# Editing a nanobody against outer membrane porin F

The target is outer membrane porin F from Moraxellaceae, possibly a single domain of it: MLFDTDKSVVKSQYHDKIKEAADFLASHPNATVVIEGHTDSRASEPYNQALSERRANAVRNVLIKNYGVNPDIITAEGHGELRPIASNNTAEGRQQNRRVVAVFTY

The starting binder is a nanobody: QVQLQESGGGLVQAGGSLRLSCAASGRTSSRSADGWFRQAPGKEREFVATIYLSNGSTYYTDSVKGRFTISRDNAKNTVYLQMNSLKPDDTAVYYCAAYDSVEDDEGLGLTLMYWGQGTQVTVSS

Predicted complex (target, then binder):
């Protein structure tokens, strides 16, 4: 889970990857980023849409608040289960679909 | 940082074939997957195919299943998209993507996705 019990603290195992994203943005001054949330297909579409939006916003907030990313170059979107990149019929594929993705334009 | 360069685009008649290539350079040790996306004029970018580096499994959007094949040459750090039976609707700029992911202990991935600059594919009737 991206949040510890406090819900506002991103797990430490993500800190290096999030810092890598912030460093990329700092080294590419014309870059923008969309934070996309995604789920597997095992819950209802409305539930998954809401979950994916929360996940995307959580990562966006950490980038802004903890790493100083300019809010004007970073947006957050949830896509629920509707944009799979792997099969939802296997545990491995569902794992690949459960993701928050920083999508850079640069 | 990962740098991606697509090649192999061009003009082809409907029913024809093209093979796109995407060479990657830079950091590759945390790379979990490669993919292809495409964007036709006036449309949103859409997912085409993914190949996972860990086990070679592949996934395709429905409109290309059976016609397109994604593959990878690990020695060359290069991903390919073989496009057969091309249709005018396949006309788009094709972008390769590299996925750089970490998973937590509860199975949620955090992924950085990098794009190439794109290569134009035009399918004439």
């Amino acid at each position: 889970m991206l949040f510890d019990t406090d819900k506002s603290v991103v797990k430490s195992q993500y800190h290096d990857k999030i810092k890598e994203a912030a460093d990329f943005l700092a080294s590419h001054p014309n870059a923008t980023v969309v934070i996309e949330g995604h789920t597997d297909s095992r819950a209802s579409e409305p539930y998954n849409q809401a979950l994916s939006e929360r996940r995307a916003n959580a990562v966006r907030n950490v980038l802004i608040k903890n790493y100083g990313v300019n809010p004007d170059i970073i947006t957050a979107e949830g896509h629920g289960e509707l944009r799979p990149i792997a099969s939802n019929n296997t545990a491995e594929g569902r794992q690949q679909n459960r993701r928050v993705v920083a999508v850079f334009t640069y | 940082q990962v740098q991606l360069q697509e090649s192999g685009g061009g003009l082809v008649q409907a029913g024809g074939s093209l093979r796109l290539s995407c060479a990657a350079s830079g950091r590759t040790s945390s790379r979990s997957a490669d993919g292809w996306f495409r964007q036709a004029p006036g449309k949103e970018r859409e997912f085409v195919a993914t190949i996972y580096l860990s086990n070679g499994s592949t996934y395709y959007t429905d409109s290309v299943k059976g016609r397109f094949t994604i593959s990878r040459d690990n020695a060359k750090n290069t991903v390919y998209l073989q496009m057969n039976s091309l249709k005018p609707d396949d006309t788009a700029v094709y972008y390769c993507a590299a996925y750089d992911s970490v998973e937590d202990d509860e199975g949620l991935g955090l992924t950085l996705m990098y794009w190439g600059q794109g290569t134009q594919v035009t399918v004439s009737s």

Numbering is sequential along each chain, not by an antibody scheme. The site takes in target helices bearing Y14, K17 and F24, a strand from R99 to F104, and a loop around I85. The binder's CDR3 runs along the strand and against the helices, while CDR2 meets the loop.

All structures and effects described here are a model's predictions, plausible but untested by experiment. Each mutant is built on and compared with the best design so far, called the reference.

## Y to G at position 59 and D to E at position 104

Binder Y59, in CDR2, rests on target I85, A86 and S87. Binder D104, in CDR3, forms a salt bridge with target K11 and hydrogen bonds with Y14 and the M1 backbone. The mutant is a predicted loss. Neither new residue holds a steady contact, and binder Y52 loses its grip on the loop. Either the missing ring or the longer acid could be responsible.

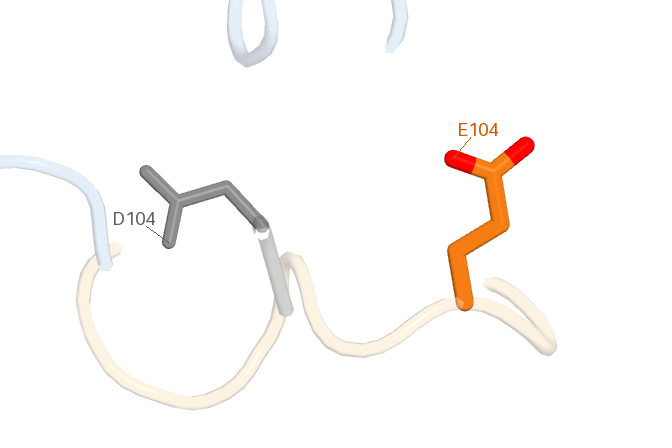
D to E at position 104, with the old binder laid onto the new pose, the old side chain gray and the new one orange; target residues, blue in these close-ups, are too distant to be drawn here. Throughout, dashed lines are the polar contacts of just the one model drawn; the text follows the consensus of the predictions, so the two can differ.

## L to R at position 110

Binder L110, in CDR3, nestles among target Y14, K17, I18, V59 and V100. The edit is predicted to be severely damaging, and the model finds no convincing way to dock the mutant. The pocket is largely nonpolar and probably cannot accommodate a long, charged side chain.

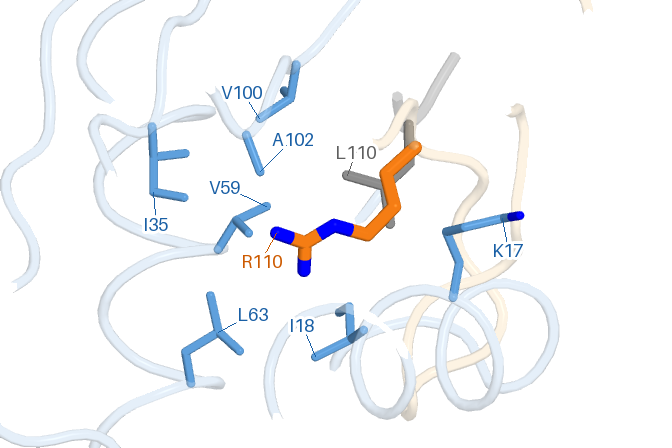
L to R at position 110, laid onto the reference pose, with target K17, I18, I35, V59, L63, V100 and A102.

## T to W at position 50 and D to Q at position 105

Binder T50, in CDR2, only grazes target I85, and D105, in CDR3, has no steady partner. This mutant comes out far behind in the prediction. W50 lies against target I85 and Q105 brushes Q13, but binder Y52 and Y59 both lose contacts with the loop. The bulky tryptophan may displace its neighbors, although the lost charge could also matter.

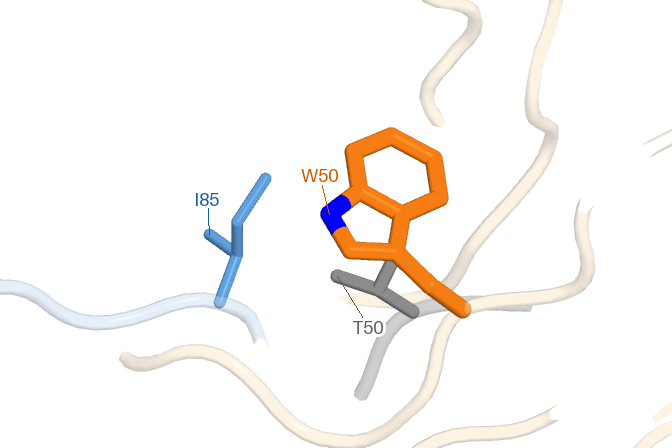
T to W at position 50, with target I85.

## L to N at position 110

This edit again replaces the binder leucine lodged between target Y14, I18 and V100. The result is a large predicted loss, with no reliable pose. Asparagine is close to leucine in size, so the pocket appears to need nonpolar character as well as fit: a buried amide gives up its hydrogen bonds to water for little return.

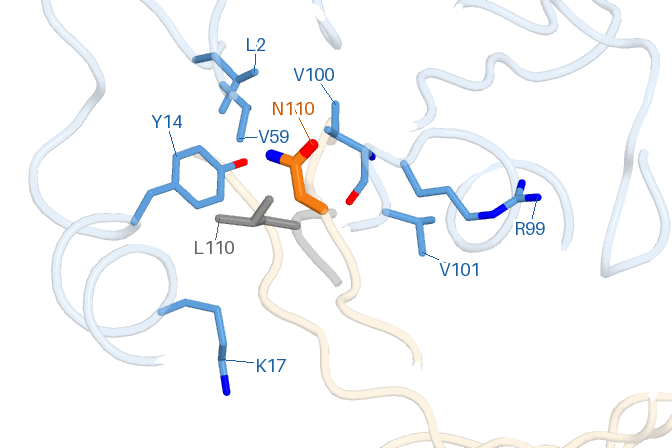
L to N at position 110, laid onto the reference pose, with target L2, Y14, K17, V59, R99, V100 and V101.

## E to N at position 103 and T to V at position 111

In CDR3, binder E103 hydrogen bonds to target Q95. Binder T111 pairs its backbone with target V100 and A102 and leans on V101. The pair of edits is predicted to be advantageous, and the mutant becomes the reference.

V111 keeps the same contacts, N103 only skims target Q95, and binder T50 gains a hydrogen bond to the target I85 backbone. Valine favors strands and puts a methyl where threonine has a hydroxyl, which plausibly suits target V101, but neither edit is tested alone.

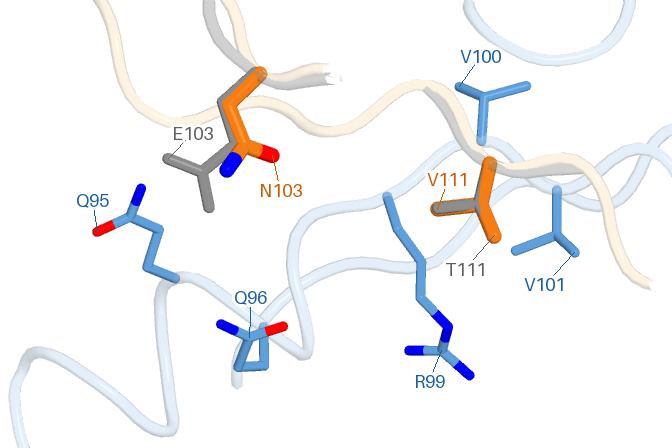
T to V at position 111 and E to N at position 103, with target Q95, Q96, R99, V100 and V101.

## D to N at position 104 and L to M at position 110

Binder D104 engages target K11 and Y14, while L110 fills its pocket. By the model, this mutant is less likely to bind. The pose changes: N104 has no steady contact, and M110 lies against target E20, A21, F24 and F104. Losing the salt bridge or leucine's branched shape could each dislodge CDR3.

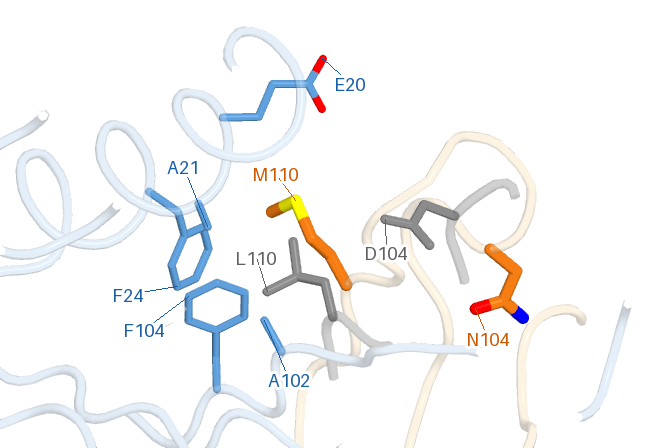
L to M at position 110 and D to N at position 104, with the old binder laid onto the new pose and target E20, A21, F24, A102 and F104.

## L to Y at position 108

Binder L108, in CDR3, touches target M1, R55, R98 and R99, and its backbone hydrogen bonds to Y14. The edit is predicted to be tolerated, without benefit, so the reference stands. Y108 keeps the backbone bond and adds a hydrogen bond to target R55, but leaves M1 and R99. The exchange seems to be an even one.

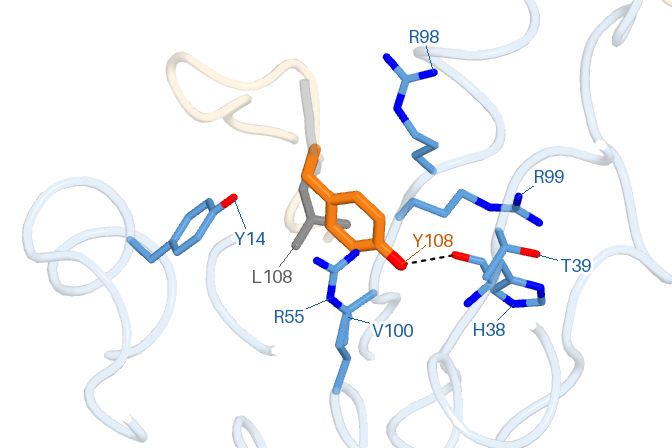
L to Y at position 108, with target Y14, H38, T39, R55, R98, R99 and V100.

## Y to P at position 59

Binder Y59 covers target I85, A86 and S87. Replacing it is predicted to be harmful. P59 makes no lasting contact, and binder F47, T50 and Y52 each lose a contact with the loop. As with glycine, the missing aromatic ring is a likely cause, and proline may also distort the binder's backbone.

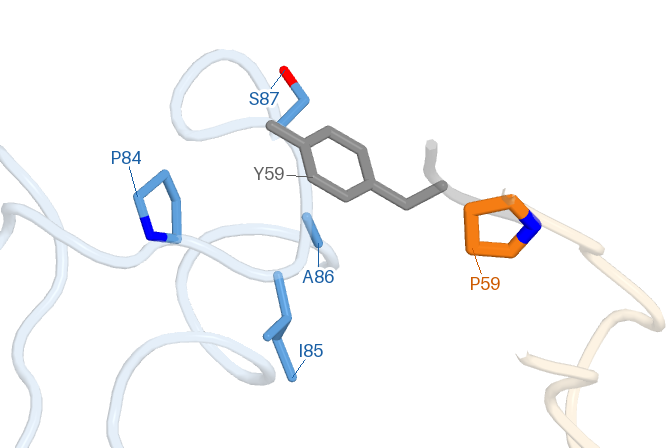
Y to P at position 59, with target P84, I85, A86 and S87.

## Y to T at position 52

Binder Y52, in CDR2, hydrogen bonds to the target I85 backbone and presses on A86 and Q96. The mutant comes out ahead in the prediction and is the new reference. T52 makes only glancing contact with target E92 and Q96, but binder T50 now packs against I85 and Y59 reaches P84. A smaller side chain may let its neighbors settle closer to the loop.

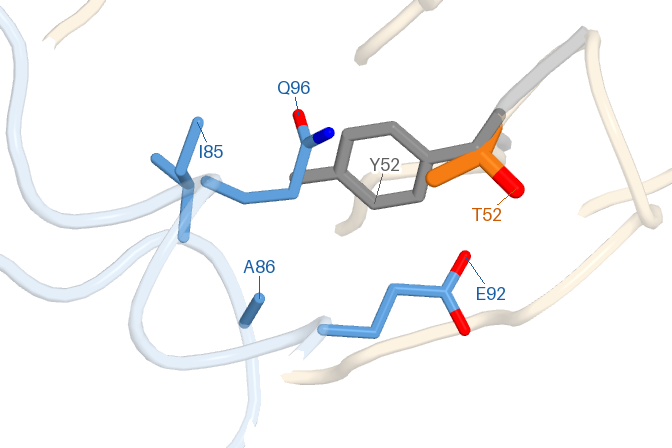
Y to T at position 52, with target I85, A86, E92 and Q96.

## T to N at position 52 and Y to F at position 99

Binder T52 lightly brushes target E92 and Q96, and binder Y99, in CDR3, sits against target I85. Together the edits give a predicted gain, and both carry forward. N52 hydrogen bonds to target Q96 and F99 stays on I85, while binder N55 loses its bond to target E92. The amide pairing may help, as may a less polar ring beside isoleucine; their shares cannot be separated.

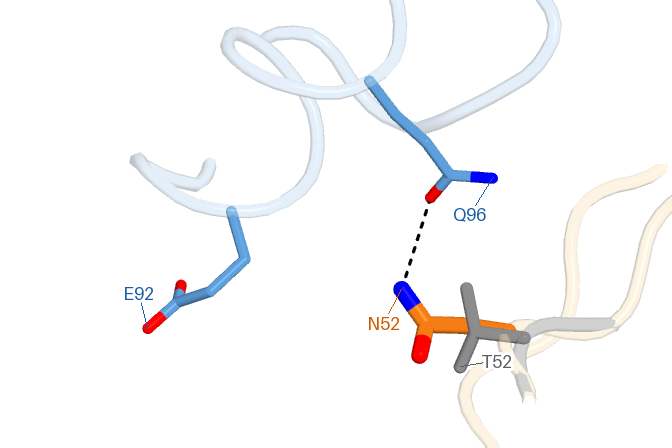
T to N at position 52, with target E92 and Q96.

## Y to F at position 114

Binder Y114, at the end of CDR3, lies against target F24 and F104. The edit is predicted to be harmless but no improvement, and is not kept. F114 touches the same two rings, so the hydroxyl appears dispensable.

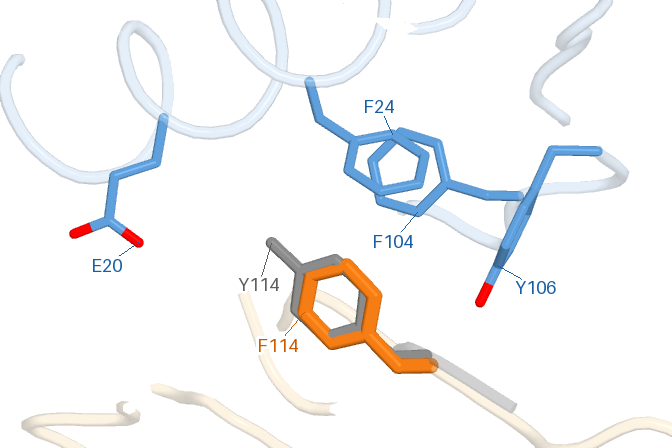
Y to F at position 114, with target E20, F24, F104 and Y106.

## Y to Q at position 114

Here the binder ring that meets target F24 and F104 gives way to an amide. The prediction is again level, and the reference stays. Q114 scarcely reaches target F24, and binder W115 loses its backbone bond to target Y106. Even the ring seems to contribute little, despite its contacts.

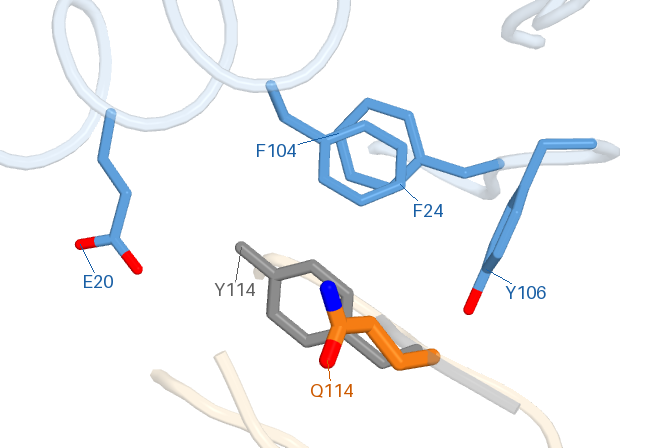
Y to Q at position 114, with target E20, F24, F104 and Y106.

## N to I at position 55

Binder N55, in CDR2, now makes only faint contact with target E92. The edit is predicted to be neutral and is set aside. I55 packs against E92, but a nonpolar side chain probably gains little from a charged partner.

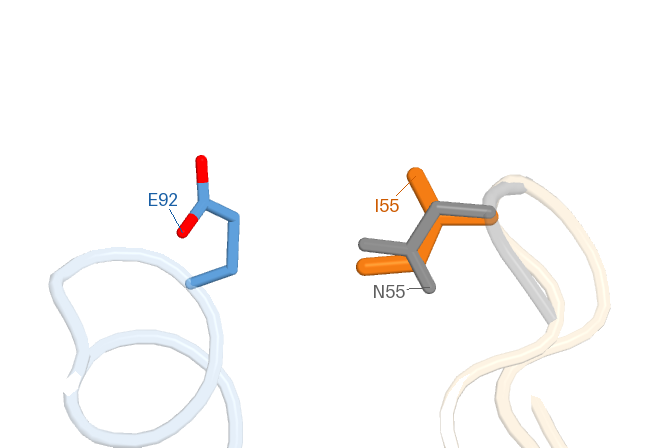
N to I at position 55, with target E92.

## Y to F at position 59

Binder Y59 spans the target loop from P84 to S87. The mutant draws level in the prediction, leaving the reference unchanged. F59 covers the same residues. Set beside the predicted losses with glycine and proline, this suggests that the ring matters and the hydroxyl does not.

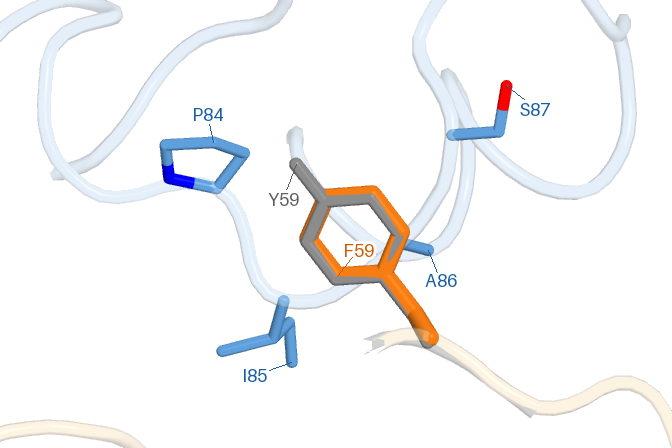
Y to F at position 59, with target P84, I85, A86 and S87.

## G to P at position 107

The backbone of binder G107, in CDR3, hydrogen bonds to target Q95 and R98. Proline is predicted to be highly damaging. P107 loses both bonds and merely grazes target R55, while binder N103 lets go of target Q95 and binder D104 of Y14. Proline lacks a backbone NH and cannot adopt many of glycine's conformations, so it probably reshapes this stretch of CDR3.

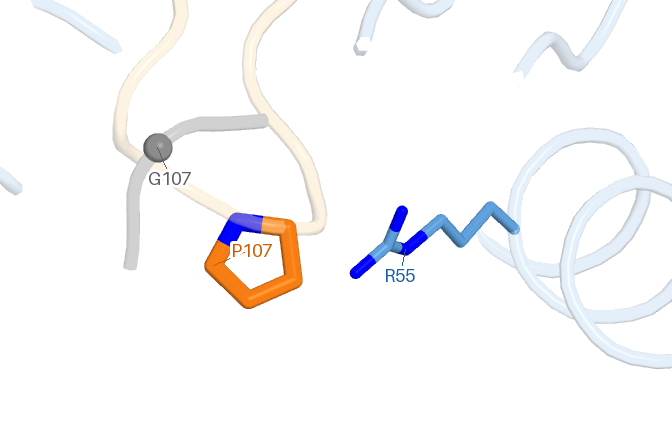
G to P at position 107, with the old binder laid onto the new pose and target R55.

## F to L at position 99

Binder F99 rests on target I85. The edit is predicted to be tolerated, with no gain, and is not adopted. L99 has only marginal contact with I85, which suggests that close packing from this position is optional.

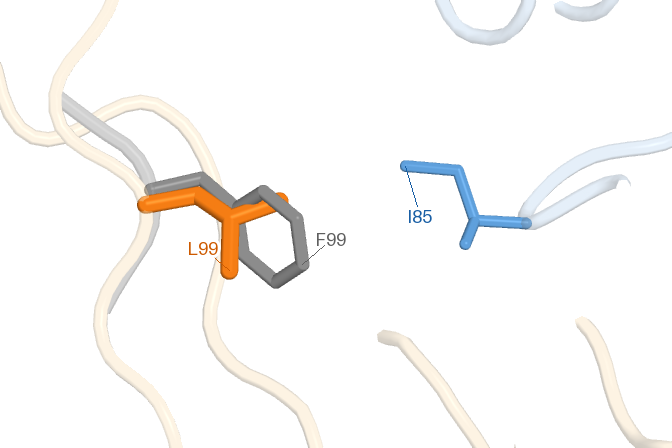
F to L at position 99, with target I85.

## The resulting design

The best design carries Y to N at position 52, Y to F at position 99, E to N at position 103 and T to V at position 111. It comes out far ahead of the start in the prediction, and the model is confident of its interface.

Its sequence is: QVQLQESGGGLVQAGGSLRLSCAASGRTSSRSADGWFRQAPGKEREFVATINLSNGSTYYTDSVKGRFTISRDNAKNTVYLQMNSLKPDDTAVYYCAAFDSVNDDEGLGLVLMYWGQGTQVTVSS

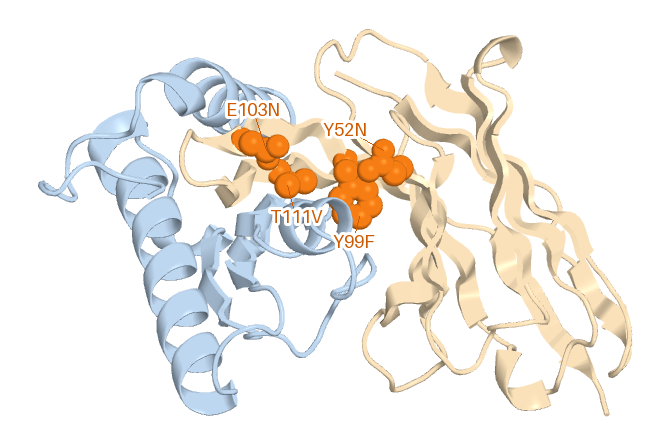
The whole final complex, with the target pale blue, the binder pale orange and the side chains that differ from the start as orange spheres.

## What this target wants

The predictions favor a CDR3 that pairs with the target strand through the backbones of binder G109, V111 and M113. They favor glycine over proline at binder position 107, and leucine at 110 for the pocket lined by target Y14, I18 and V100, where charged or polar replacements bring large predicted losses. Binder D104, facing target K11 and Y14, also looks worth keeping, though it is only ever changed alongside another residue.

At the target's I85 loop, the model prefers an aromatic ring at binder position 59, rather than glycine or proline, and a small polar residue at 52. Tryptophan at 50 is suspect. Valine at 111 and asparagine at 103 are favored as a pair.

Binder positions 55, 99, 108 and 114 accept the replacements tried with little predicted change. The interface appears to depend more on a filled nonpolar pocket, intact backbone hydrogen bonds and an uncrowded fit against the loop.